User: The target is an HTH MerR-type domain-containing protein from Bacillota, possibly just one domain of it, and the binder is a nanobody. Where do they meet?
Target sequence: MNIQAVSKKYGVSSDTLRYWERVGVIPPVTRNASGYRDYTPEDENWVHFTQCMRNAGVSIDILIEYTTLMMEGKQTIAARQSLLEEQRDKLQDQIDKLAAARDRLNGKLDGYAERMANLDESKYRKTK
Starting nanobody: DVQLVESGGGLVQPGGSLRLSCAYSGSLSGRHVIDWYRQAPGKERELVAGIVPNPGKTADSTNYADSVKGRFTISRDSAKNTVYLQMNSLKPEDTAVYYCNALVQRGTHAYSYWGQGTQVTVSS

The two are predicted to dock like this:
């Protein structure tokens, strides 16, 4: 699959795809006989994983570290696991904070219109 | 936005040398890539050399097209906001307009910025 097709499929600009390869977020992409990028299913999985992690706020430096470890060989499997577990735990903390905020909004919305219709709001109004 | 200005092009005899400069203005905050491309008449623009600064590391990552390896050297001077292309043992085939390009991360996306180009002509 060429870079234009991958860009369309995953909604990632061609500039971003080239950037990820060049800075080491994704491994070197497979090239065809003419030297153009020819993404394999494995290359596409890297693009999809990277897009998901970046959109969730995982830093580009963490993703570069992960890919570097992967390319160094099987001796780094434990280090890779620790890195991914740390990011999973950070994402879980974010989920918990967002869920708490959503739950507080649900509580505030319960009966809100009736409560506000009966509330004296004069203390929040500016004079004049 | 990032602005890029190339300089140092000109006419040189085969076997000669030139040093191109790419001065950039604006913030290159975060990770970025600076590349030199060239485009000969009737040909597609091709990557010549690239440099990826490694913050907090000993050396930048560099890469070269096979056609220029051993003859061209890319380097940078971060204090001057400039990337250089030292071009040695020039051949007529090196005749092209040379362009500087920056790939810069903005949020979750990367953006490409181009200079205006500088002409290099290798002719006797």
């Amino acid at each position: 699959m060429n870079i234009q097709a991958v860009s369309k499929k995953y909604g990632v600009s061609s500039d971003t795809l080239r950037y990820w390869e060049r800075v080491g977020v994704i491994p070197p992409v497979t090239r065809n006989a003419s030297g153009y990028r020819d993404y394999t299913p494995e290359d596409e999985n890297w693009v999809h994983f990277t897009q998901c992690m970046r959109n969730a706020g995982v830093s580009i430096d963490i993703l570069i570290e992960y890919t570097t470890l992967m390319m160094e060989g099987k001796q780094t499997i434990a280090a890779r696991q620790s890195l991914l577990e740390e990011q999973r735990d950070k994402l879980q903390d974010q989920i918990d904070k967002l869920a708490a905020a959503r739950d507080r909004l649900n509580g505030k919305l319960d009966g809100y219109a009736e409560r506000m219709a009966n509330l004296d709001e004069s203390k929040y109004r500016k004079t004049k | 936005d990032v602005q890029l200005v190339e300089s140092g092009g000109g006419l040189v005899q085969p076997g000669g040398s030139l040093r191109l400069s790419c001065a950039y203005s604006g913030s290159l905050s975060g990770r970025h890539v600076i590349d030199w491309y060239r485009q000969a008449p009737g040909k597609e623009r091709e990557l010549v050399a690239g440099i990826v600064p490694n913050p907090g590391k000993t050396a930048d990552s560099t890469n070269y097209a096979d056609s220029v390896k051993g003859r061209f050297t890319i380097s940078r001077d971060s204090a001057k906001n400039t990337v250089y292309l030292q071009m040695n043992s020039l051949k007529p085939e090196d005749t092209a307009v040379y362009y500087c390009n920056a790939l810069v991360q903005r949020g979750t996306h990367a953006y490409s910025y181009w200079g205006q180009g500088t002409q290099v002509t290798v002719s006797s």

Advisor: Mostly on helices, at the target's Asp15, Thr16, Arg18, Tyr19, Arg22, Val23, Arg54, Asn55, Ile60, Asp61 and Ile64, with Ser13 in a loop. Numbering is sequential along each chain, rather than by an antibody scheme. All structures and outcomes here come from computation, not measurement.

User: The binder's Arg31 in CDR1 forms a salt bridge with the target's Asp61 and contacts Tyr19 and Ile64. Val52 in CDR2 rests on Val23, and Thr108 in CDR3 on Arg54. Do Arg31Trp, Val52Ile and Thr108Ser together weaken or strengthen the association?

Advisor: They are predicted to weaken it. Trp31 gains contact with Val23 but trades the salt bridge for a hydrogen bond. Ile52 stays on Val23, while Ser108 leaves Arg54 and only grazes Thr16. Losing the charge pair or the Arg54 contact could explain the result.

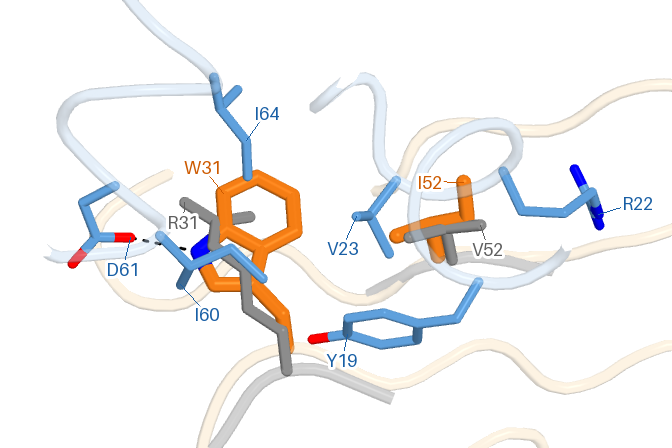
Arg31Trp and Val52Ile near Tyr19, Val23, Asp61 and Ile64, with old side chains gray, new ones orange and target residues blue. Here and below, any dashes link polar atoms that lie close in one sampled model; the text goes by what most predictions agree on, which may be fewer bonds.

User: Would Val52Tyr, at that same contact with Val23, outcompete the current lead, our starting design?

Advisor: No, it would plausibly lose by a wide margin. The model finds no reliable docking, probably because the ring is too large for the space beside Val23.

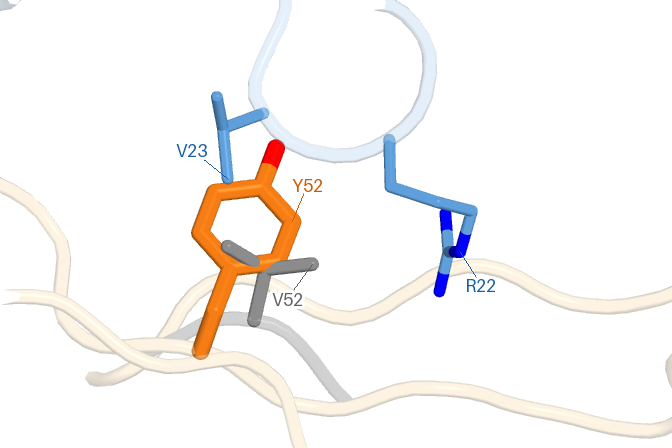
Val52Tyr beside the target's Arg22 and Val23.

User: Gly50 in CDR2 just brushes the target's Arg22. Does Gly50Ala impair binding?

Advisor: Yes, severely in the prediction, with no dependable pose. Even a methyl group may crowd the space around Arg22.

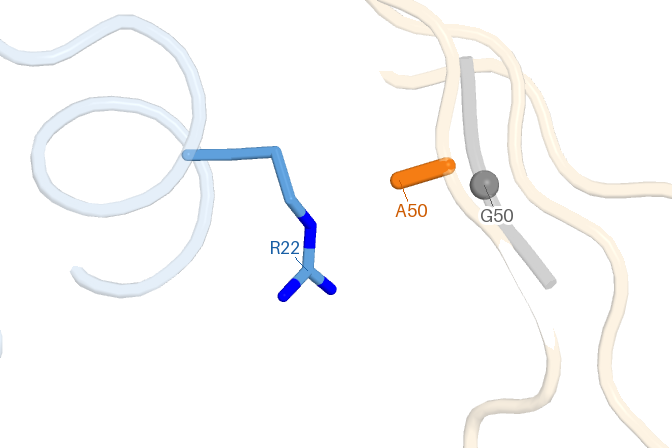
Gly50Ala beside the target's Arg22.

User: The binder's His32 grazes Tyr19, Gln105 hydrogen-bonds to Tyr19 and lies against Ile60, and Ala110 sits on Thr16 and Tyr19. Do His32Trp, Gln105Trp and Ala110His weaken or strengthen the association?

Advisor: They are predicted to weaken it greatly, leaving the docking uncertain. Three larger rings around Tyr19 may overfill the area, though none can be blamed individually.

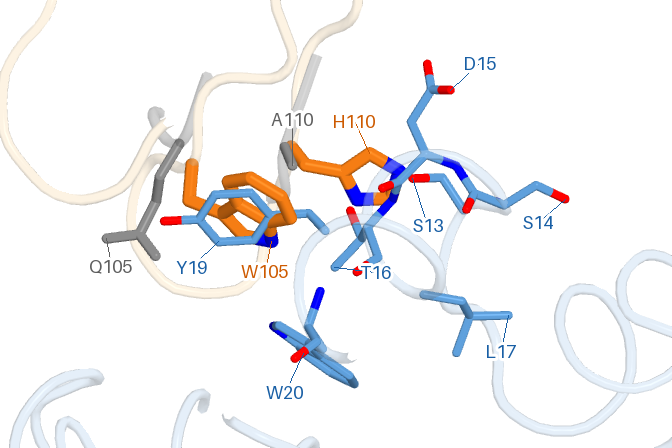
Ala110His and Gln105Trp, laid onto the lead's pose, near Thr16, Tyr19 and Trp20.

User: Arg31 pairs with Asp61. In CDR3, Leu103 covers Asp15 and Tyr19, and Gly107's backbone hydrogen-bonds to Arg54. Would a design with Arg31Gln, Leu103Asp and Gly107Gln outcompete the current lead?

Advisor: No, it is expected to fall far behind, with no convincing complex. Possible causes are the lost salt bridge, a negative charge beside the target's Asp15, and a loop deprived of glycine's flexibility.

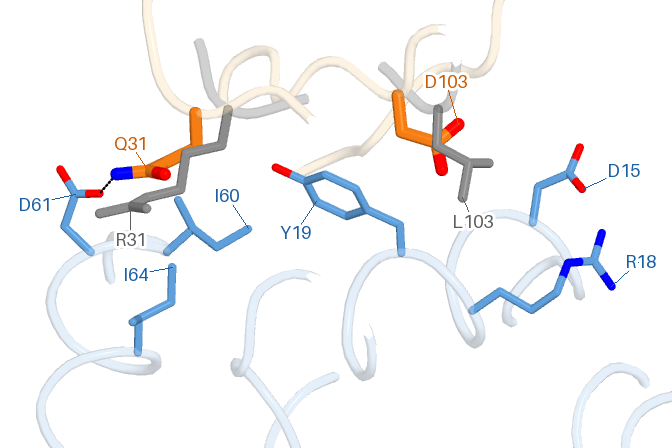
Arg31Gln and Leu103Asp near Asp15, Tyr19 and Asp61.

User: Gln105 contacts Tyr19 and Ile60. Does Gln105Tyr impair binding?

Advisor: Yes, predicted binding is impaired. Tyr105 keeps both neighbors and adds hydrogen bonds to the target's Trp20 and Arg54. However, the binder's Arg31 shifts from Ile64 to Ile60 and loses its backbone bond to Tyr19. The ring seems to win its contacts by disturbing others.

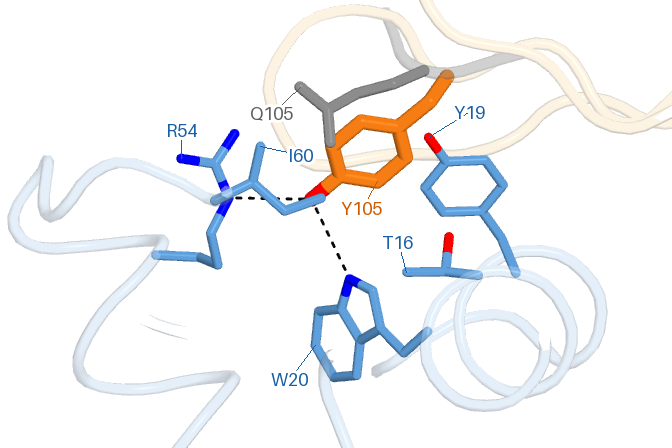
Gln105Tyr among Thr16, Tyr19, Trp20, Arg54 and Ile60.

User: Asp35 in CDR1 forms a salt bridge with Arg22, which Gly50 touches lightly. Do Asp35Phe and Gly50Val weaken or strengthen the association?

Advisor: The prediction is a much weaker association, without a settled pose. The pair removes Arg22's charge partner and adds hydrophobic bulk nearby, and either could be enough.

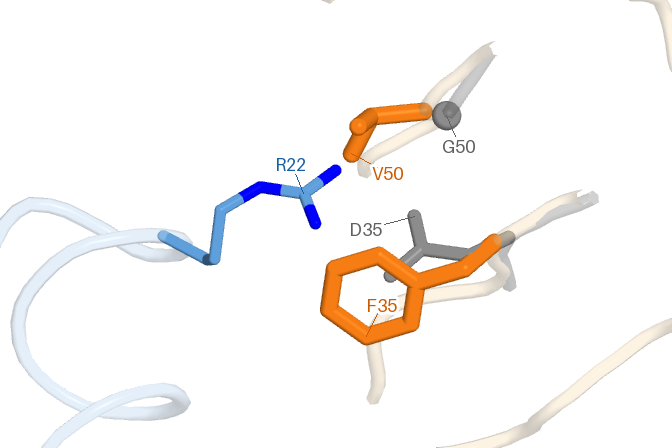
Asp35Phe and Gly50Val, laid onto the lead's pose, beside Arg22.

User: The binder's Ile51 skims Arg22, Val52 meets Val23, and Gln105 meets Tyr19 and Ile60. Would Ile51Tyr, Val52Tyr and Gln105Phe together outcompete the current lead?

Advisor: No, they would plausibly lose heavily, as no reliable docking emerges. Val52Tyr does that alone, so we learn little about the other two.

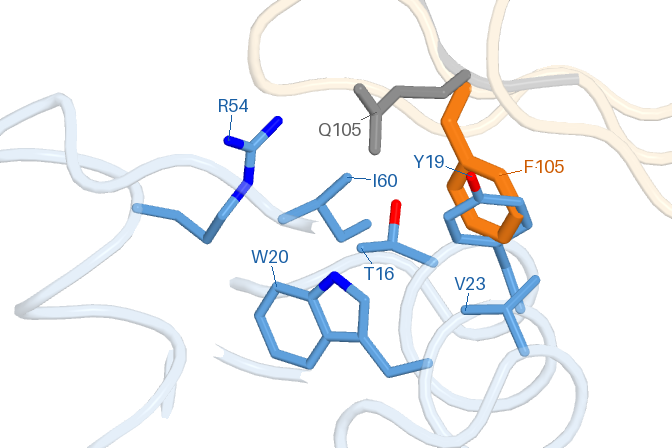
Gln105Phe, laid onto the lead's pose, near Tyr19, Arg54 and Ile60.

User: Does Gly50Leu, at the light contact with Arg22, impair binding?

Advisor: Yes, modelled binding suffers badly and the pose is uncertain. Together with the alanine result, this suggests that the position has no room for a side chain, or needs glycine's backbone freedom.

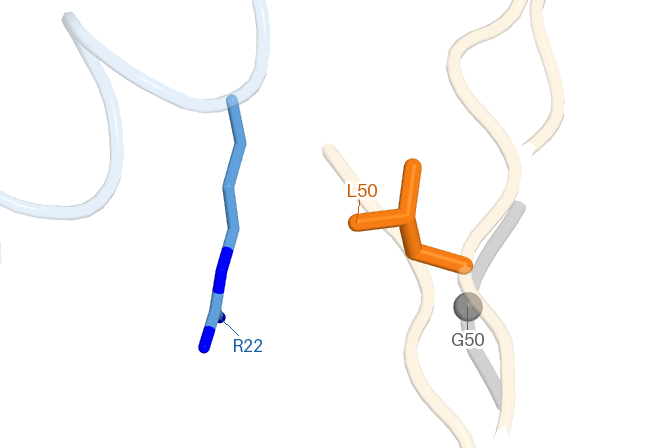
Gly50Leu beside the target's Arg22.

User: Gly30 in CDR1 has no steady contact with the target. Does Gly30Ser weaken or strengthen the association?

Advisor: It is predicted to strengthen it, and this design becomes the current lead. Ser30 makes no steady contact either, and Gln105 loses its hydrogen bond to Tyr19, so contacts don't explain the gain. Serine may steady the loop.

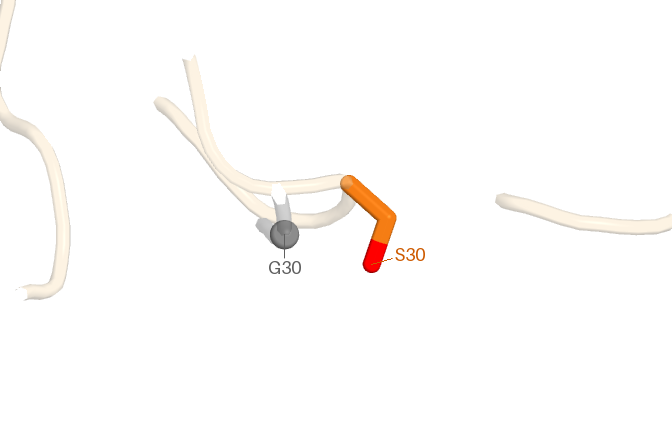
Gly30Ser, with no target residue close enough to be drawn.

User: Gln105 now lies on Tyr19 and hydrogen-bonds to Arg54. Val52 rests on Val23, and His109 in CDR3 grazes Thr16. Would adding Val52Thr, Gln105Leu and His109Thr outcompete the current lead?

Advisor: Yes, plausibly it would, and all three carry forward. Leu105 nestles against Tyr19 and Ile60, Thr52 lightly touches Arg22 and Val23, and Thr109 brushes Ser13 and Thr16. Leucine may suit that hydrophobic patch, but the credit belongs to the set.

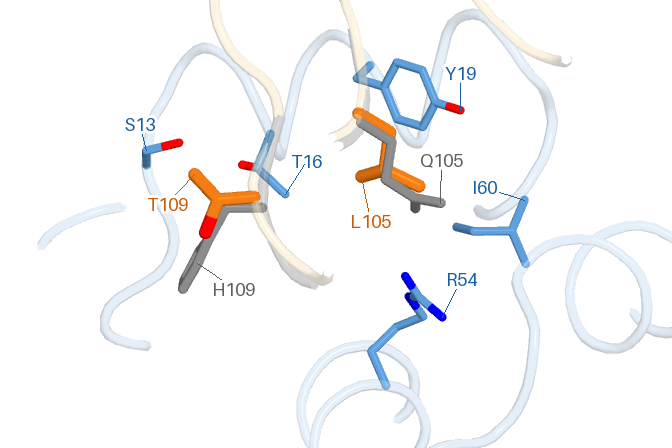
Gln105Leu and His109Thr near Ser13, Thr16, Tyr19, Arg54 and Ile60.

User: Val33 in CDR1 leans on Arg22, and Leu105 and Thr109 sit as you describe. Do Val33Lys, Leu105Val and Thr109Asn impair binding?

Advisor: Yes, predicted binding drops sharply, with no trustworthy pose. Lysine may repel the target's Arg22, and valine may be too short to span Tyr19 and Ile60.

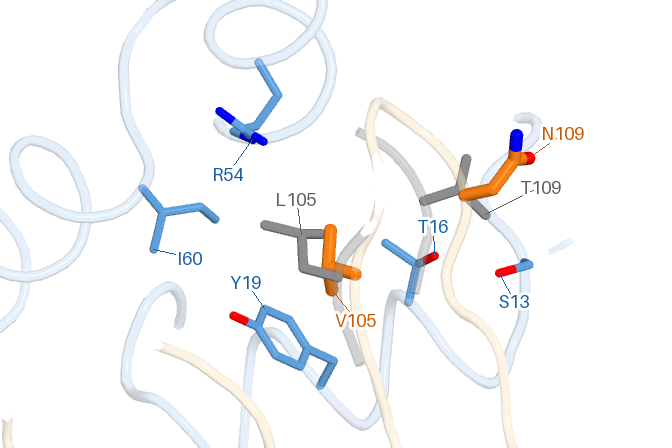
Leu105Val and Thr109Asn, laid onto the lead's pose, near Thr16, Tyr19 and Ile60.

User: His32 in CDR1 makes only glancing contact with Tyr19. Does His32Phe weaken or strengthen the association?

Advisor: It does neither in the prediction, so the current lead stays. Phe32 has no steady target contact, which fits a position at the edge of the interface.

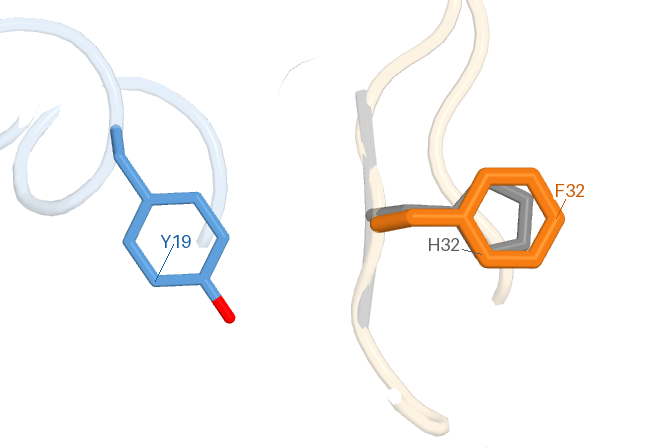
His32Phe near the target's Tyr19.

User: Thr52 brushes Arg22 and Val23. Ala110 fits against Thr16 and Tyr19, with a backbone hydrogen bond to Thr16. Would Thr52Met with Ala110Asp outcompete the current lead?

Advisor: No, it is expected to lose by far, and its placement is unresolved. Methionine may be too long, while aspartate would bring a charge into a snug spot near the target's Asp15.

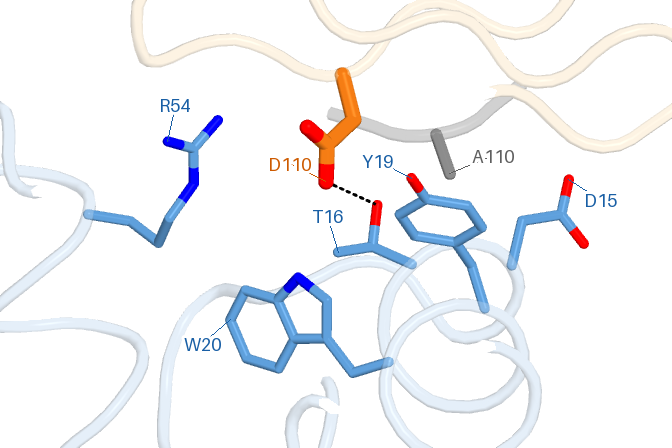
Ala110Asp near Asp15, Thr16 and Tyr19.

User: His32 grazes Tyr19, and Pro53 in CDR2 has no steady target contact. Does combining His32Phe with Pro53Val impair binding?

Advisor: No, it improves predicted binding, and both join the current lead. Phe32 grazes Tyr19 and Val53 makes no steady contact. Elsewhere, the binder's Thr52 gains a hydrogen bond to Arg22 and Ser112 gains one to Asp15, while framework Glu44 loses its bond to the target's Tyr36. Since His32Phe alone is neutral, Pro53Val probably matters, alone or in partnership, perhaps by letting CDR2 settle differently.

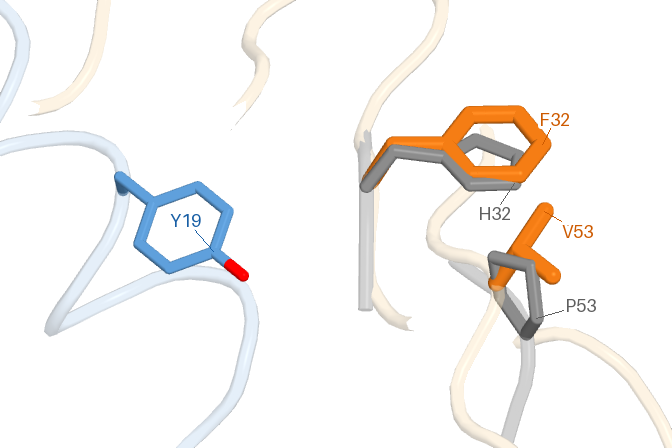
His32Phe and Pro53Val, with the target's Tyr19.

User: Thr52 now hydrogen-bonds to Arg22 and presses on Val23. Does Thr52Tyr weaken or strengthen the association?

Advisor: It is predicted to weaken it greatly, with no stable placement. Tyrosine again appears too bulky here, and it may also cost the bond to Arg22.

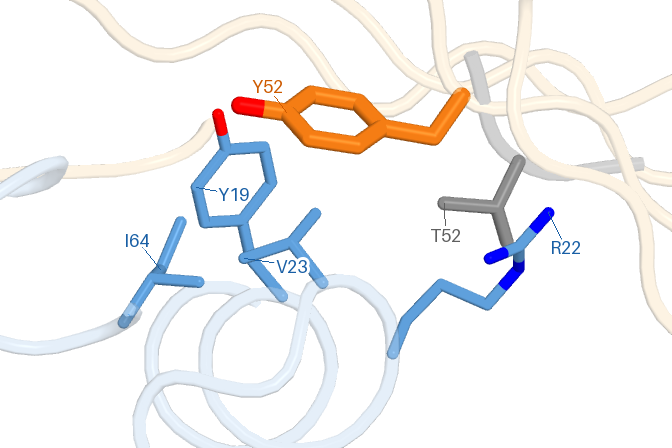
Thr52Tyr near Tyr19, Arg22, Val23 and Ile64.

User: Besides Thr52's contacts with Arg22 and Val23, Leu103 covers Asp15, Arg18 and Tyr19, and Ser112 in CDR3 hydrogen-bonds to Asp15. Would Thr52Ser, Leu103Ile and Ser112Arg together outcompete the current lead?

Advisor: No, they would plausibly lose badly, with the docking in doubt. Serine lacks threonine's methyl group, isoleucine branches closer to the backbone, and arginine may be too long despite complementing Asp15's charge. Their effects can't be separated.

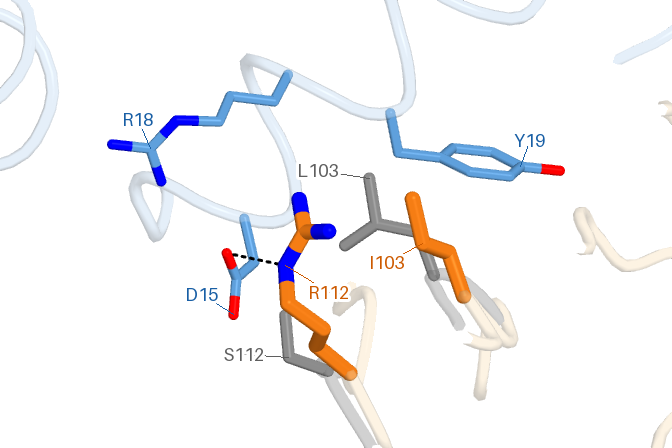
Leu103Ile and Ser112Arg near Asp15, Arg18 and Tyr19.

User: Which design is best overall, and what does this target want?

Advisor: The best carries Gly30Ser, His32Phe, Val52Thr, Pro53Val, Gln105Leu and His109Thr. It is predicted to bind far better than the start, with a confidently modelled interface.
Final nanobody: DVQLVESGGGLVQPGGSLRLSCAYSGSLSSRFVIDWYRQAPGKERELVAGITVNPGKTADSTNYADSVKGRFTISRDSAKNTVYLQMNSLKPEDTAVYYCNALVLRGTTAYSYWGQGTQVTVSS

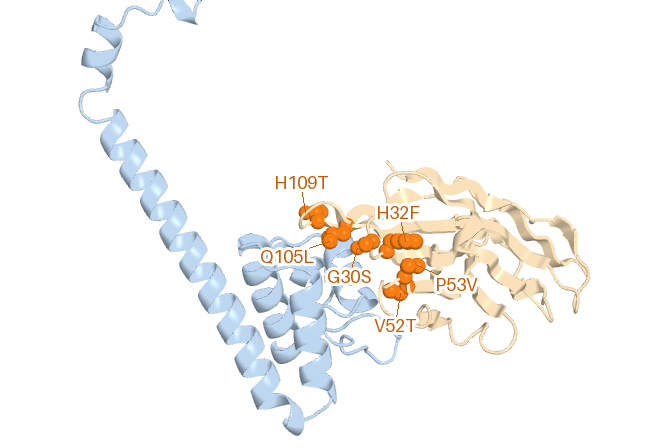
The whole final complex, with the target pale blue, the binder pale orange and side chains that differ from the start as orange spheres.

The predictions favor compact hydrophobic side chains around the target's Tyr19: Leu103, Ala110 and Leu105, which also reaches Ile60. Around the target's Arg22, they favor the binder's acidic Asp35, small nonpolar Val33, and hydrogen bonds from Thr52 and framework Asn63, with glycine kept at position 50. The binder's Arg31 supplies a positive charge for Asp61, Ser112 a hydroxyl for Asp15, and Gly107 and Thr108 hold Arg54. Many of these preferences rest on retained contacts or grouped changes, so they remain tentative. Loop positions just off the interface, such as 30 and 53, are also worth varying.

The clearest things to avoid, by these predictions, are a side chain at position 50 and tyrosine at 52 or 105. Less certainly, they disfavor breaking either salt bridge, or placing a negative charge near the target's Asp15 or a positive one near its Arg22.